# A nanobody against the helical face and neighbouring strand of a YwpF-like protein

The surface that this nanobody covered on the YwpF-like protein from Bacillaceae centred on a helical stretch, where a lysine, an isoleucine, a proline and a histidine lay among several glutamates. Beside it ran a largely polar strand, and a lysine near the end of the chain bordered the site. All structures and outcomes described here came from a model's predictions, and none was measured.

Target sequence: MKSFRLISLQIVDEENVTDIEIKEGLIINKEDASGNWLIEVFVDEKFIPHFEEACEEQKDIVVQVVITKKENDPAAFKSKVCTIKRINGNASILLRGSLTKIKNDYPAMLLEYLLEQGFTGDDLLREFREKIVSRPKIVLPKKV

Starting nanobody: EVQLVESGGGLVQAGGSLRLSCVASGIAIRNVAMAWYRQPPGNERDWVATIHRRSTTEADSVKGRFTVSRDNAKNTLYLQMNSLEPEDTATYYCWDEKNNIWGQGTLVTVSS

Here is the predicted structure of the unmutated complex.
Amino acid sequence: MKSFRLISLQIVDEENVTDIEIKEGLIINKEDASGNWLIEVFVDEKFIPHFEEACEEQKDIVVQVVITKKENDPAAFKSKVCTIKRINGNASILLRGSLTKIKNDYPAMLLEYLLEQGFTGDDLLREFREKIVSRPKIVLPKKV
Amino acid sequence: EVQLVESGGGLVQAGGSLRLSCVASGIAIRNVAMAWYRQPPGNERDWVATIHRRSTTEADSVKGRFTVSRDNAKNTLYLQMNSLEPEDTATYYCWDEKNNIWGQGTLVTVSS
């Protein structure tokens, strides 16, 4: 069983990538035959509605996490929300899941965003190089 | 362009009720997180309530008194405020989490 510090967590769905501001986070590879991982995050209670329906219905959500160092590539987990515990204006959220394919690739999303902003040629390259490092939050156009 | 317009604020006596509305345009609110915040005079903006799909959460200070809801057909977010207290006096804002867009606010004043 191996544990890692969780640096960031995003919930990924068909229309949105939602960045969940975490105060503390831990991810544990149980190293069991089922390939289970445990993810625990400590968040402001205002984020509870992002987890509550999935918890009540025991339906899968995809979370994208960066572990150990902020420079590491994100990993995606198809997860169920096991518990939500309210603690003095905050919440502890426990998820259990397994590795899955990353649905939203930040470099591809950034490129799509810059193209939609009208950048081309050398300007596109300059903006891409800058923003792939700074990693600004991106909102893509809505799908039909 | 996303635009949020709050209304329904006003002067009310303690113990009274108000319903705030936030009409959204430029987005469909049915599948995004929406929230109410309030800014008491001379203070920072505080979280009041969040709605995402059918899940709602209200801050402890207003739980049981305030209820967030929405009408997807009207693309409108609501805040039902009951048992109002002078401490609830604030400018109330709606917030679109996806686009990080705020409305202009609506003032609620609760007199003792």

Residues are numbered sequentially along each chain, without an antibody numbering scheme. At the start, the binder's CDR2 loop lay over the helix, its framework residues Tyr37 and Trp47 met target Lys46, and CDR3 reached target His50 and Asn16. A script chose the changes, applying each step to the best design so far, called the template.

## CDR2 on the helix

Step 1 put isoleucine in place of Arg54, which formed salt bridges with target Glu53 and Glu57, and serine in place of Thr57, which rested on target Pro49. The pair was predicted to weaken binding and was dropped. The model could not place this variant reliably. Lost charge pairing was a plausible cause, though the two changes were not separated.

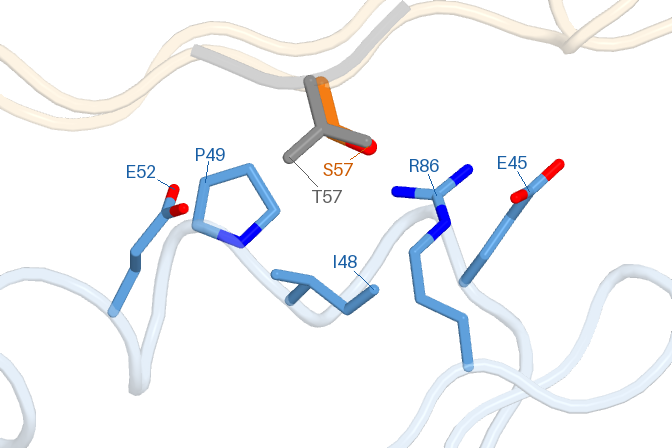
Serine in place of Thr57 near target Glu45, Ile48 and Pro49, with the old side chain gray, the new one orange and target residues blue. Dashes in these pictures mark polar contacts in a single prediction; a bond that most other predictions lack is treated as absent in the text.

Step 2 introduced tyrosine in place of His52, which lay against target Pro49 and His50, and valine in place of Thr57, also on Pro49. By the model, this design was more likely to bind, and it became the template. Tyr52 kept the histidine's partners, while Val57 spread across target Glu45, Ile48 and Pro49; binder Arg53 lost its salt bridge to target Asp13. Valine has a methyl where threonine has a hydroxyl, which may have suited this nonpolar patch, but either change could have supplied the gain.

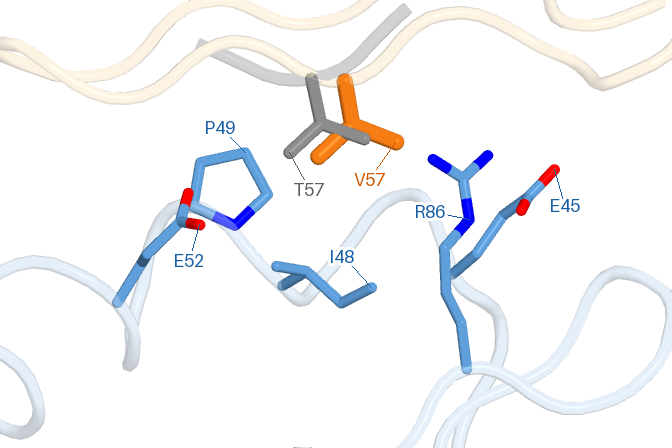
Valine in place of Thr57, beside target Glu45, Ile48 and Pro49.

Step 3 tried arginine in place of Ser55, which touched target Pro49 and hydrogen-bonded to target Glu52. The change was predicted to be damaging, and the serine stayed. Arg55 reached a salt bridge with target Glu56 but gave up the hydrogen bond, and binder Val57 traded target Ile48 for Lys46. An exposed charge pair apparently did not repay the loss of the closer fit.

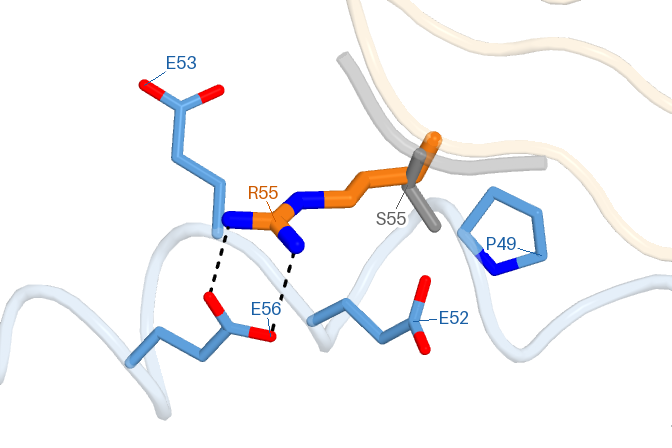
Arginine in place of Ser55, with target Pro49, Glu52, Glu53 and Glu56.

Step 4 combined leucine in place of Thr50, which sat against target Pro49, with arginine in place of Ser55, the partner of target Glu52. Predicted binding was weaker than the template's, so neither was kept. Leu50 still met Pro49, and the other contacts shifted as in step 3. The arginine may have accounted for the result, leaving leucine's own effect uncertain.

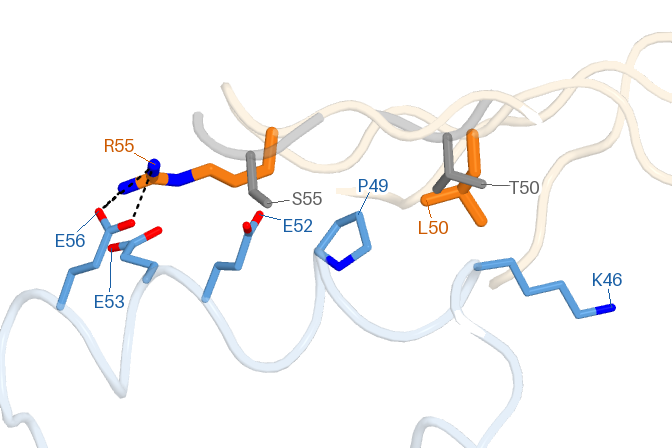
Leucine in place of Thr50 and arginine in place of Ser55, along target Lys46, Pro49, Glu52 and Glu56.

## The loops between helix and strand

Step 5 placed glycine in place of Ala33, a CDR1 residue that only grazed target His50, and proline in place of Lys98, a CDR3 residue hydrogen-bonded to target Asn16. Together they were predicted to be advantageous, and both entered the template. Gly33 remained marginal, while Pro98 lay against Asn16 and made a backbone hydrogen bond to target Lys137. Binder Thr50 gained a hydrogen bond to the backbone of target Lys46, and binder Glu97 settled against target Thr18 and His50. Proline may have held the loop in a useful shape, although a contribution from glycine could not be excluded.

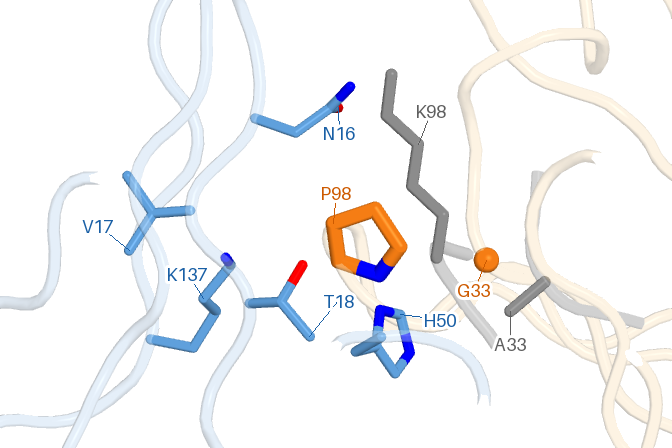
Glycine in place of Ala33 and proline in place of Lys98, with target Asn16, Thr18, His50 and Lys137.

Step 6 brought phenylalanine in place of Tyr52, which covered target Pro49 and His50, and phenylalanine in place of Pro98, which met target Asn16 and Lys137. The model rated this variant far less likely to bind, and it was discarded. Both rings kept those neighbours, but the hydrogen bond to Lys137 disappeared, as did that between binder Thr50 and target Lys46. A changed CDR3 shape or the missing tyrosine hydroxyl could have been responsible.

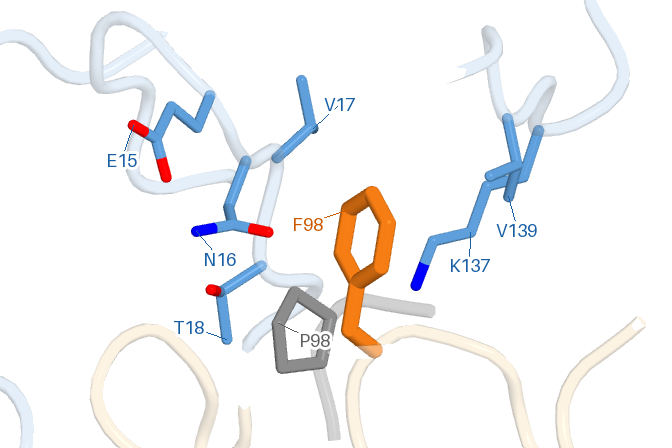
Phenylalanine in place of Pro98, near target Asn16, Thr18 and Lys137.

Step 7 tested phenylalanine in place of Arg53, a CDR2 residue that by then formed a salt bridge with target Glu53 while lying near the like charge of target Lys59. This single change was predicted to be severely damaging, and the template stood. No dependable binding arrangement emerged. The salt bridge probably mattered more than any repulsion from the lysine, and an aromatic ring could not replace it.

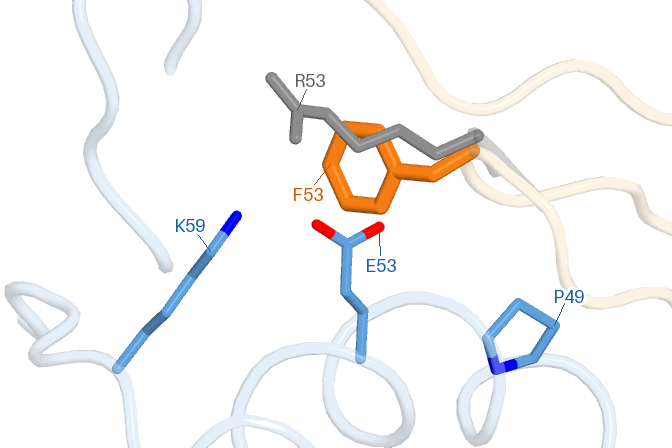
Phenylalanine in place of Arg53, overlaid on the earlier design's pose near target Pro49, Glu53 and Lys59.

Step 8 set lysine in place of Tyr52, the ring over target Pro49 and His50, and proline in place of Arg53, the partner of target Glu53. Binding was predicted to weaken greatly, and both changes were rejected. The model again failed to settle on a placement. Removing the ring, removing the salt bridge and constraining the CDR2 backbone could each have contributed.

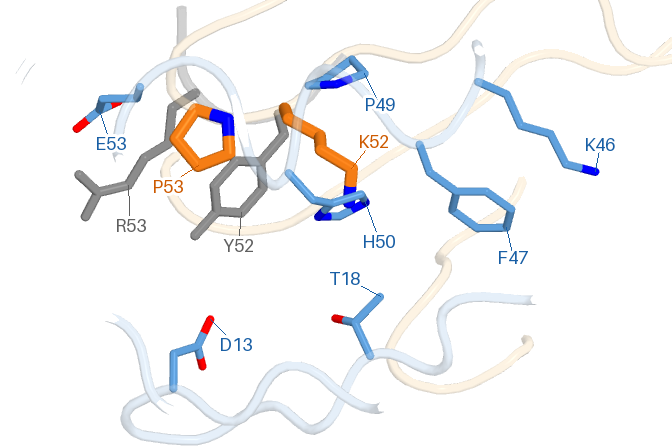
Lysine in place of Tyr52 and proline in place of Arg53, overlaid on the earlier design's pose near target Pro49, His50 and Glu53.

## CDR3 along the strand

Step 9 put leucine in place of Pro98, which touched target Asn16 and bonded through its backbone to target Lys137. By the model, the variant was less likely to bind, so proline remained. Leu98 kept the Asn16 contact without the Lys137 bond. Binder Thr50 also lost its bond to target Lys46, and binder Glu97 left target Thr18. This suggested that proline offered a backbone shape as well as a nonpolar surface.

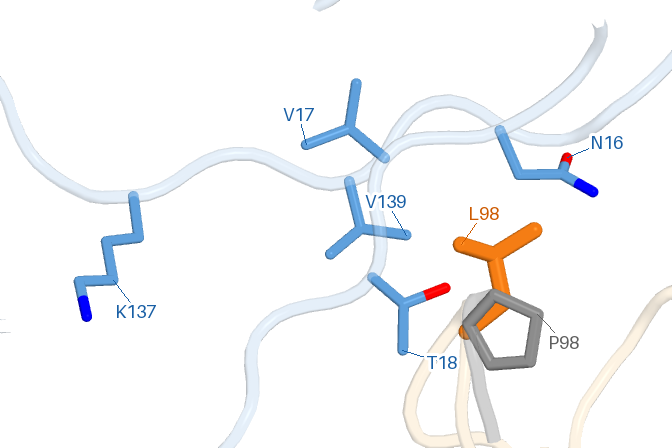
Leucine in place of Pro98, beside target Asn16, Thr18 and Lys137.

Step 10 tried lysine in place of Asn100, a CDR3 residue with no consistent target contact. The change was predicted to strengthen binding and was carried into the template. Lys100 lay against target Asp19 and formed a salt bridge with it, although binder Glu97 lost contact with target Thr18. The longer, positive side chain probably helped by reaching an acidic group that asparagine had left unused.

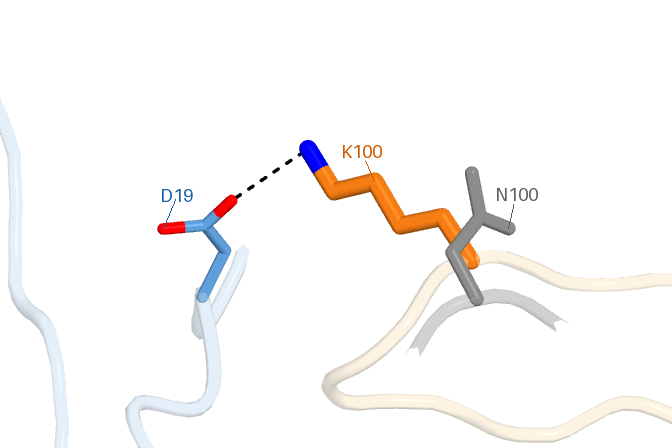
Lysine in place of Asn100, with target Asp19.

## The centre of the interface and its strand edge

Step 11 introduced lysine in place of Thr50, which touched target Pro49 and hydrogen-bonded to the backbone of target Lys46. The model predicted weaker binding, and threonine was retained. Lys50 kept the backbone bond and added one to target His50, but it left Pro49, while binder Val57 moved from target Ile48 to Lys46. The longer side chain seemed to disturb the surrounding fit by more than an extra bond could offset.

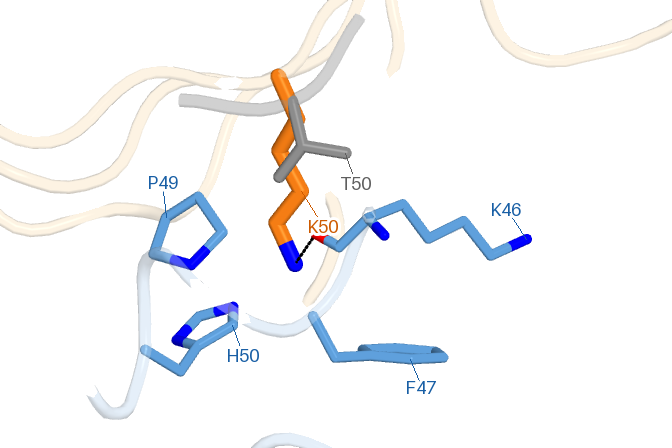
Lysine in place of Thr50, among target Lys46, Pro49 and His50.

Step 12 tested arginine in place of Pro98, the contact for target Asn16 and Lys137. It was predicted to be strongly damaging and went no further. Arg98 hydrogen-bonded to Asn16 and the backbone of target Glu15, but the Lys137 bond was gone and binder Glu97 no longer packed against target His50. The new polar contacts presumably could not make up for the loop geometry that proline had supported.

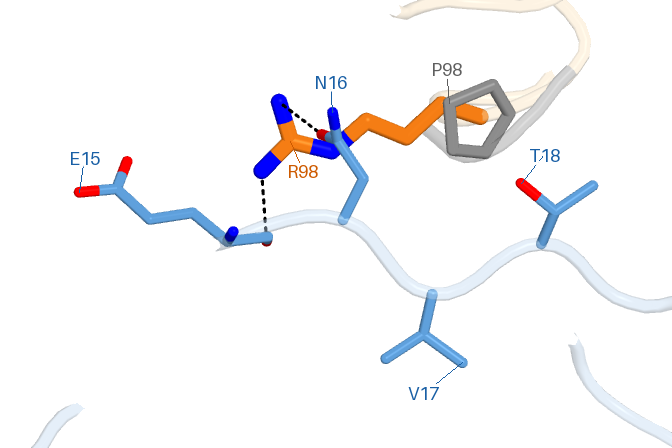
Arginine in place of Pro98, along target Glu15, Asn16, Val17 and Thr18.

Step 13 put isoleucine in place of Thr50, the residue against target Pro49 and the Lys46 backbone. Predicted binding fell sharply, leaving the template unchanged. Ile50 touched Lys46 but had no hydroxyl with which to bond to it. Binder Val57 again left target Ile48, and binder Asn31 lost a backbone hydrogen bond to target Asn16. Added bulk and lost polarity probably both counted against it.

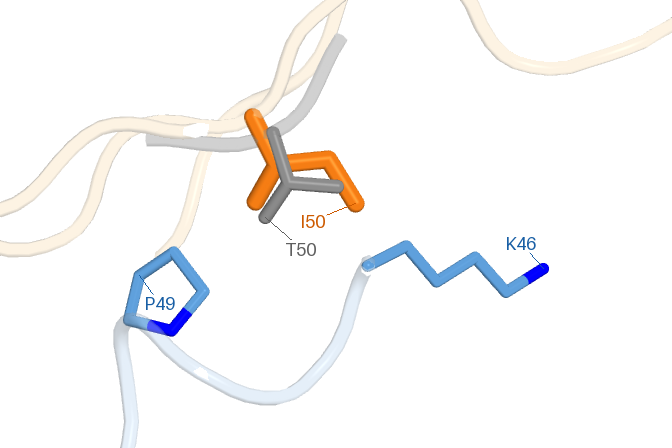
Isoleucine in place of Thr50, next to target Lys46 and Pro49.

Step 14 tried glutamine in place of Pro98, which spanned target Asn16 and Lys137. The model judged this design less likely to bind, and it was set aside. Gln98 hydrogen-bonded to Asn16 but lacked the backbone bond to Lys137. With no other contacts changing, that bond or proline's rigidity was the likeliest source of the difference.

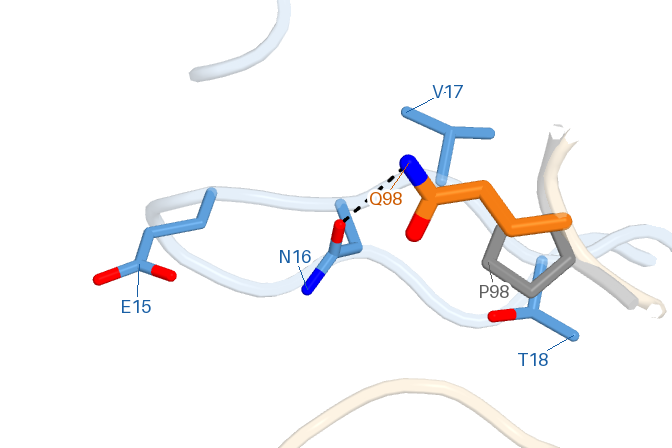
Glutamine in place of Pro98, with target Glu15, Asn16 and Thr18.

## Contacts across the CDR loops

Step 15 paired glutamate in place of Val32, a CDR1 residue that brushed target Asn16, with tryptophan in place of Thr50, which met target Lys46 and Pro49. The combination was predicted to weaken binding greatly and was not kept. Its position on the target was too uncertain to assign contacts. Crowding by tryptophan would have matched the other results at binder position 50, but the new charge could also have contributed.

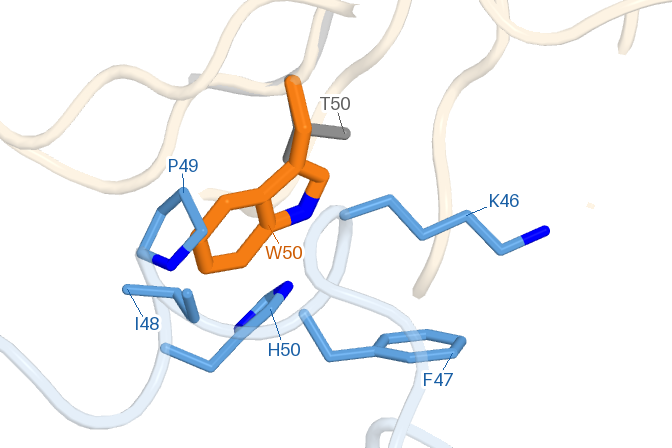
Tryptophan in place of Thr50, overlaid on the earlier design's pose near target Lys46, Pro49 and His50.

Step 16 combined phenylalanine in place of Tyr52, over target Pro49 and His50, with alanine in place of Glu97, which hydrogen-bonded to that same histidine. By the model, binding became far less likely, and the template stood. The nanobody shifted, bringing Phe52 against target Leu26, Ile28, Leu38, Glu40 and Leu94 and leaving Ala97 just within reach of target Ser3. A weakened hold around His50 may have released the original arrangement, though neither change was tested alone.

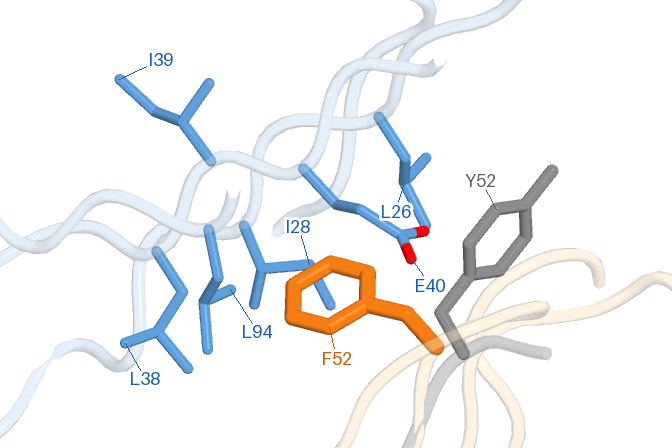
Phenylalanine in place of Tyr52, with the old binder overlaid on the new pose near target Leu26, Ile28, Leu38, Glu40 and Leu94.

Step 17 brought threonine in place of Arg53, which paired with target Glu53, and serine in place of Pro98, which met target Asn16 and Lys137. These changes were predicted to be severely damaging and were dropped. The model gave no trustworthy complex, so contacts could not explain the result, but it agreed with the earlier single changes at both positions.

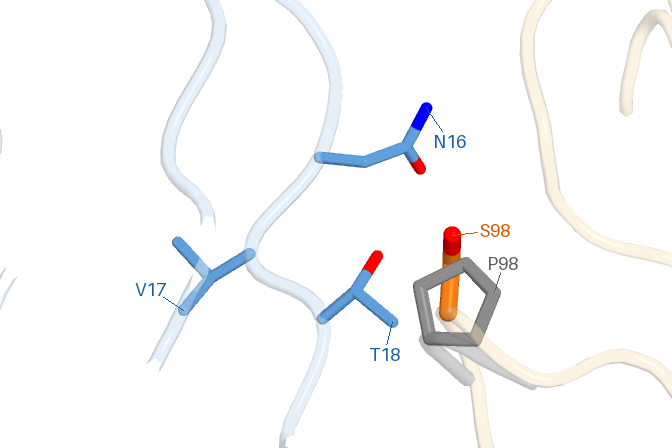
Serine in place of Pro98, overlaid on the earlier design's pose near target Asn16, Val17 and Thr18.

## The interface as a whole

The best design was the template from step 10, carrying Gly33, Tyr52, Val57, Pro98 and Lys100. By the model, it was far more likely to bind than the starting nanobody, and its interface was predicted with confidence.

Final sequence: EVQLVESGGGLVQAGGSLRLSCVASGIAIRNVGMAWYRQPPGNERDWVATIYRRSTVEADSVKGRFTVSRDNAKNTLYLQMNSLEPEDTATYYCWDEPNKIWGQGTLVTVSS

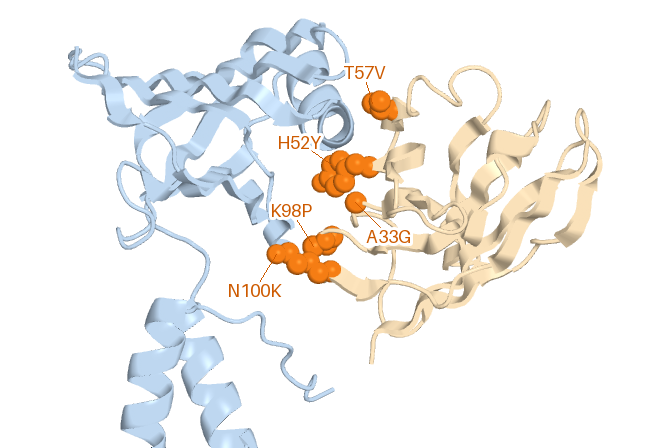
The whole final complex, with the target pale blue, the binder pale orange and the side chains that differ from the start as orange spheres.

On the helix, the predictions favored a close fit around target Pro49: a small hydroxyl-bearing residue at binder position 50, serine at 55 to bond with target Glu52, and the jointly introduced Tyr52 and Val57. They also favored positive side chains facing acidic ones, with binder Arg53 at target Glu53 and binder Lys100 at target Asp19. At binder position 98, proline fared better than every alternative tried and alone made the backbone bond to target Lys137.

Binder Arg54, paired with target Glu53 and Glu57, and binder Glu97, bonded to target His50, appeared worth keeping, although each was changed only alongside another residue. The framework contacts of Tyr37 and Trp47 persisted untested, as did the like-charge approaches of binder Asp60 to target Glu45 and binder Lys63 to target Arg86.

The predictions disfavored larger residues at binder position 50, arginine at 55, and removal of Arg53 or Pro98. They did not reward new hydrogen bonds or salt bridges that came at the expense of the fit at those positions, whereas they did favor a salt bridge added from a previously idle one.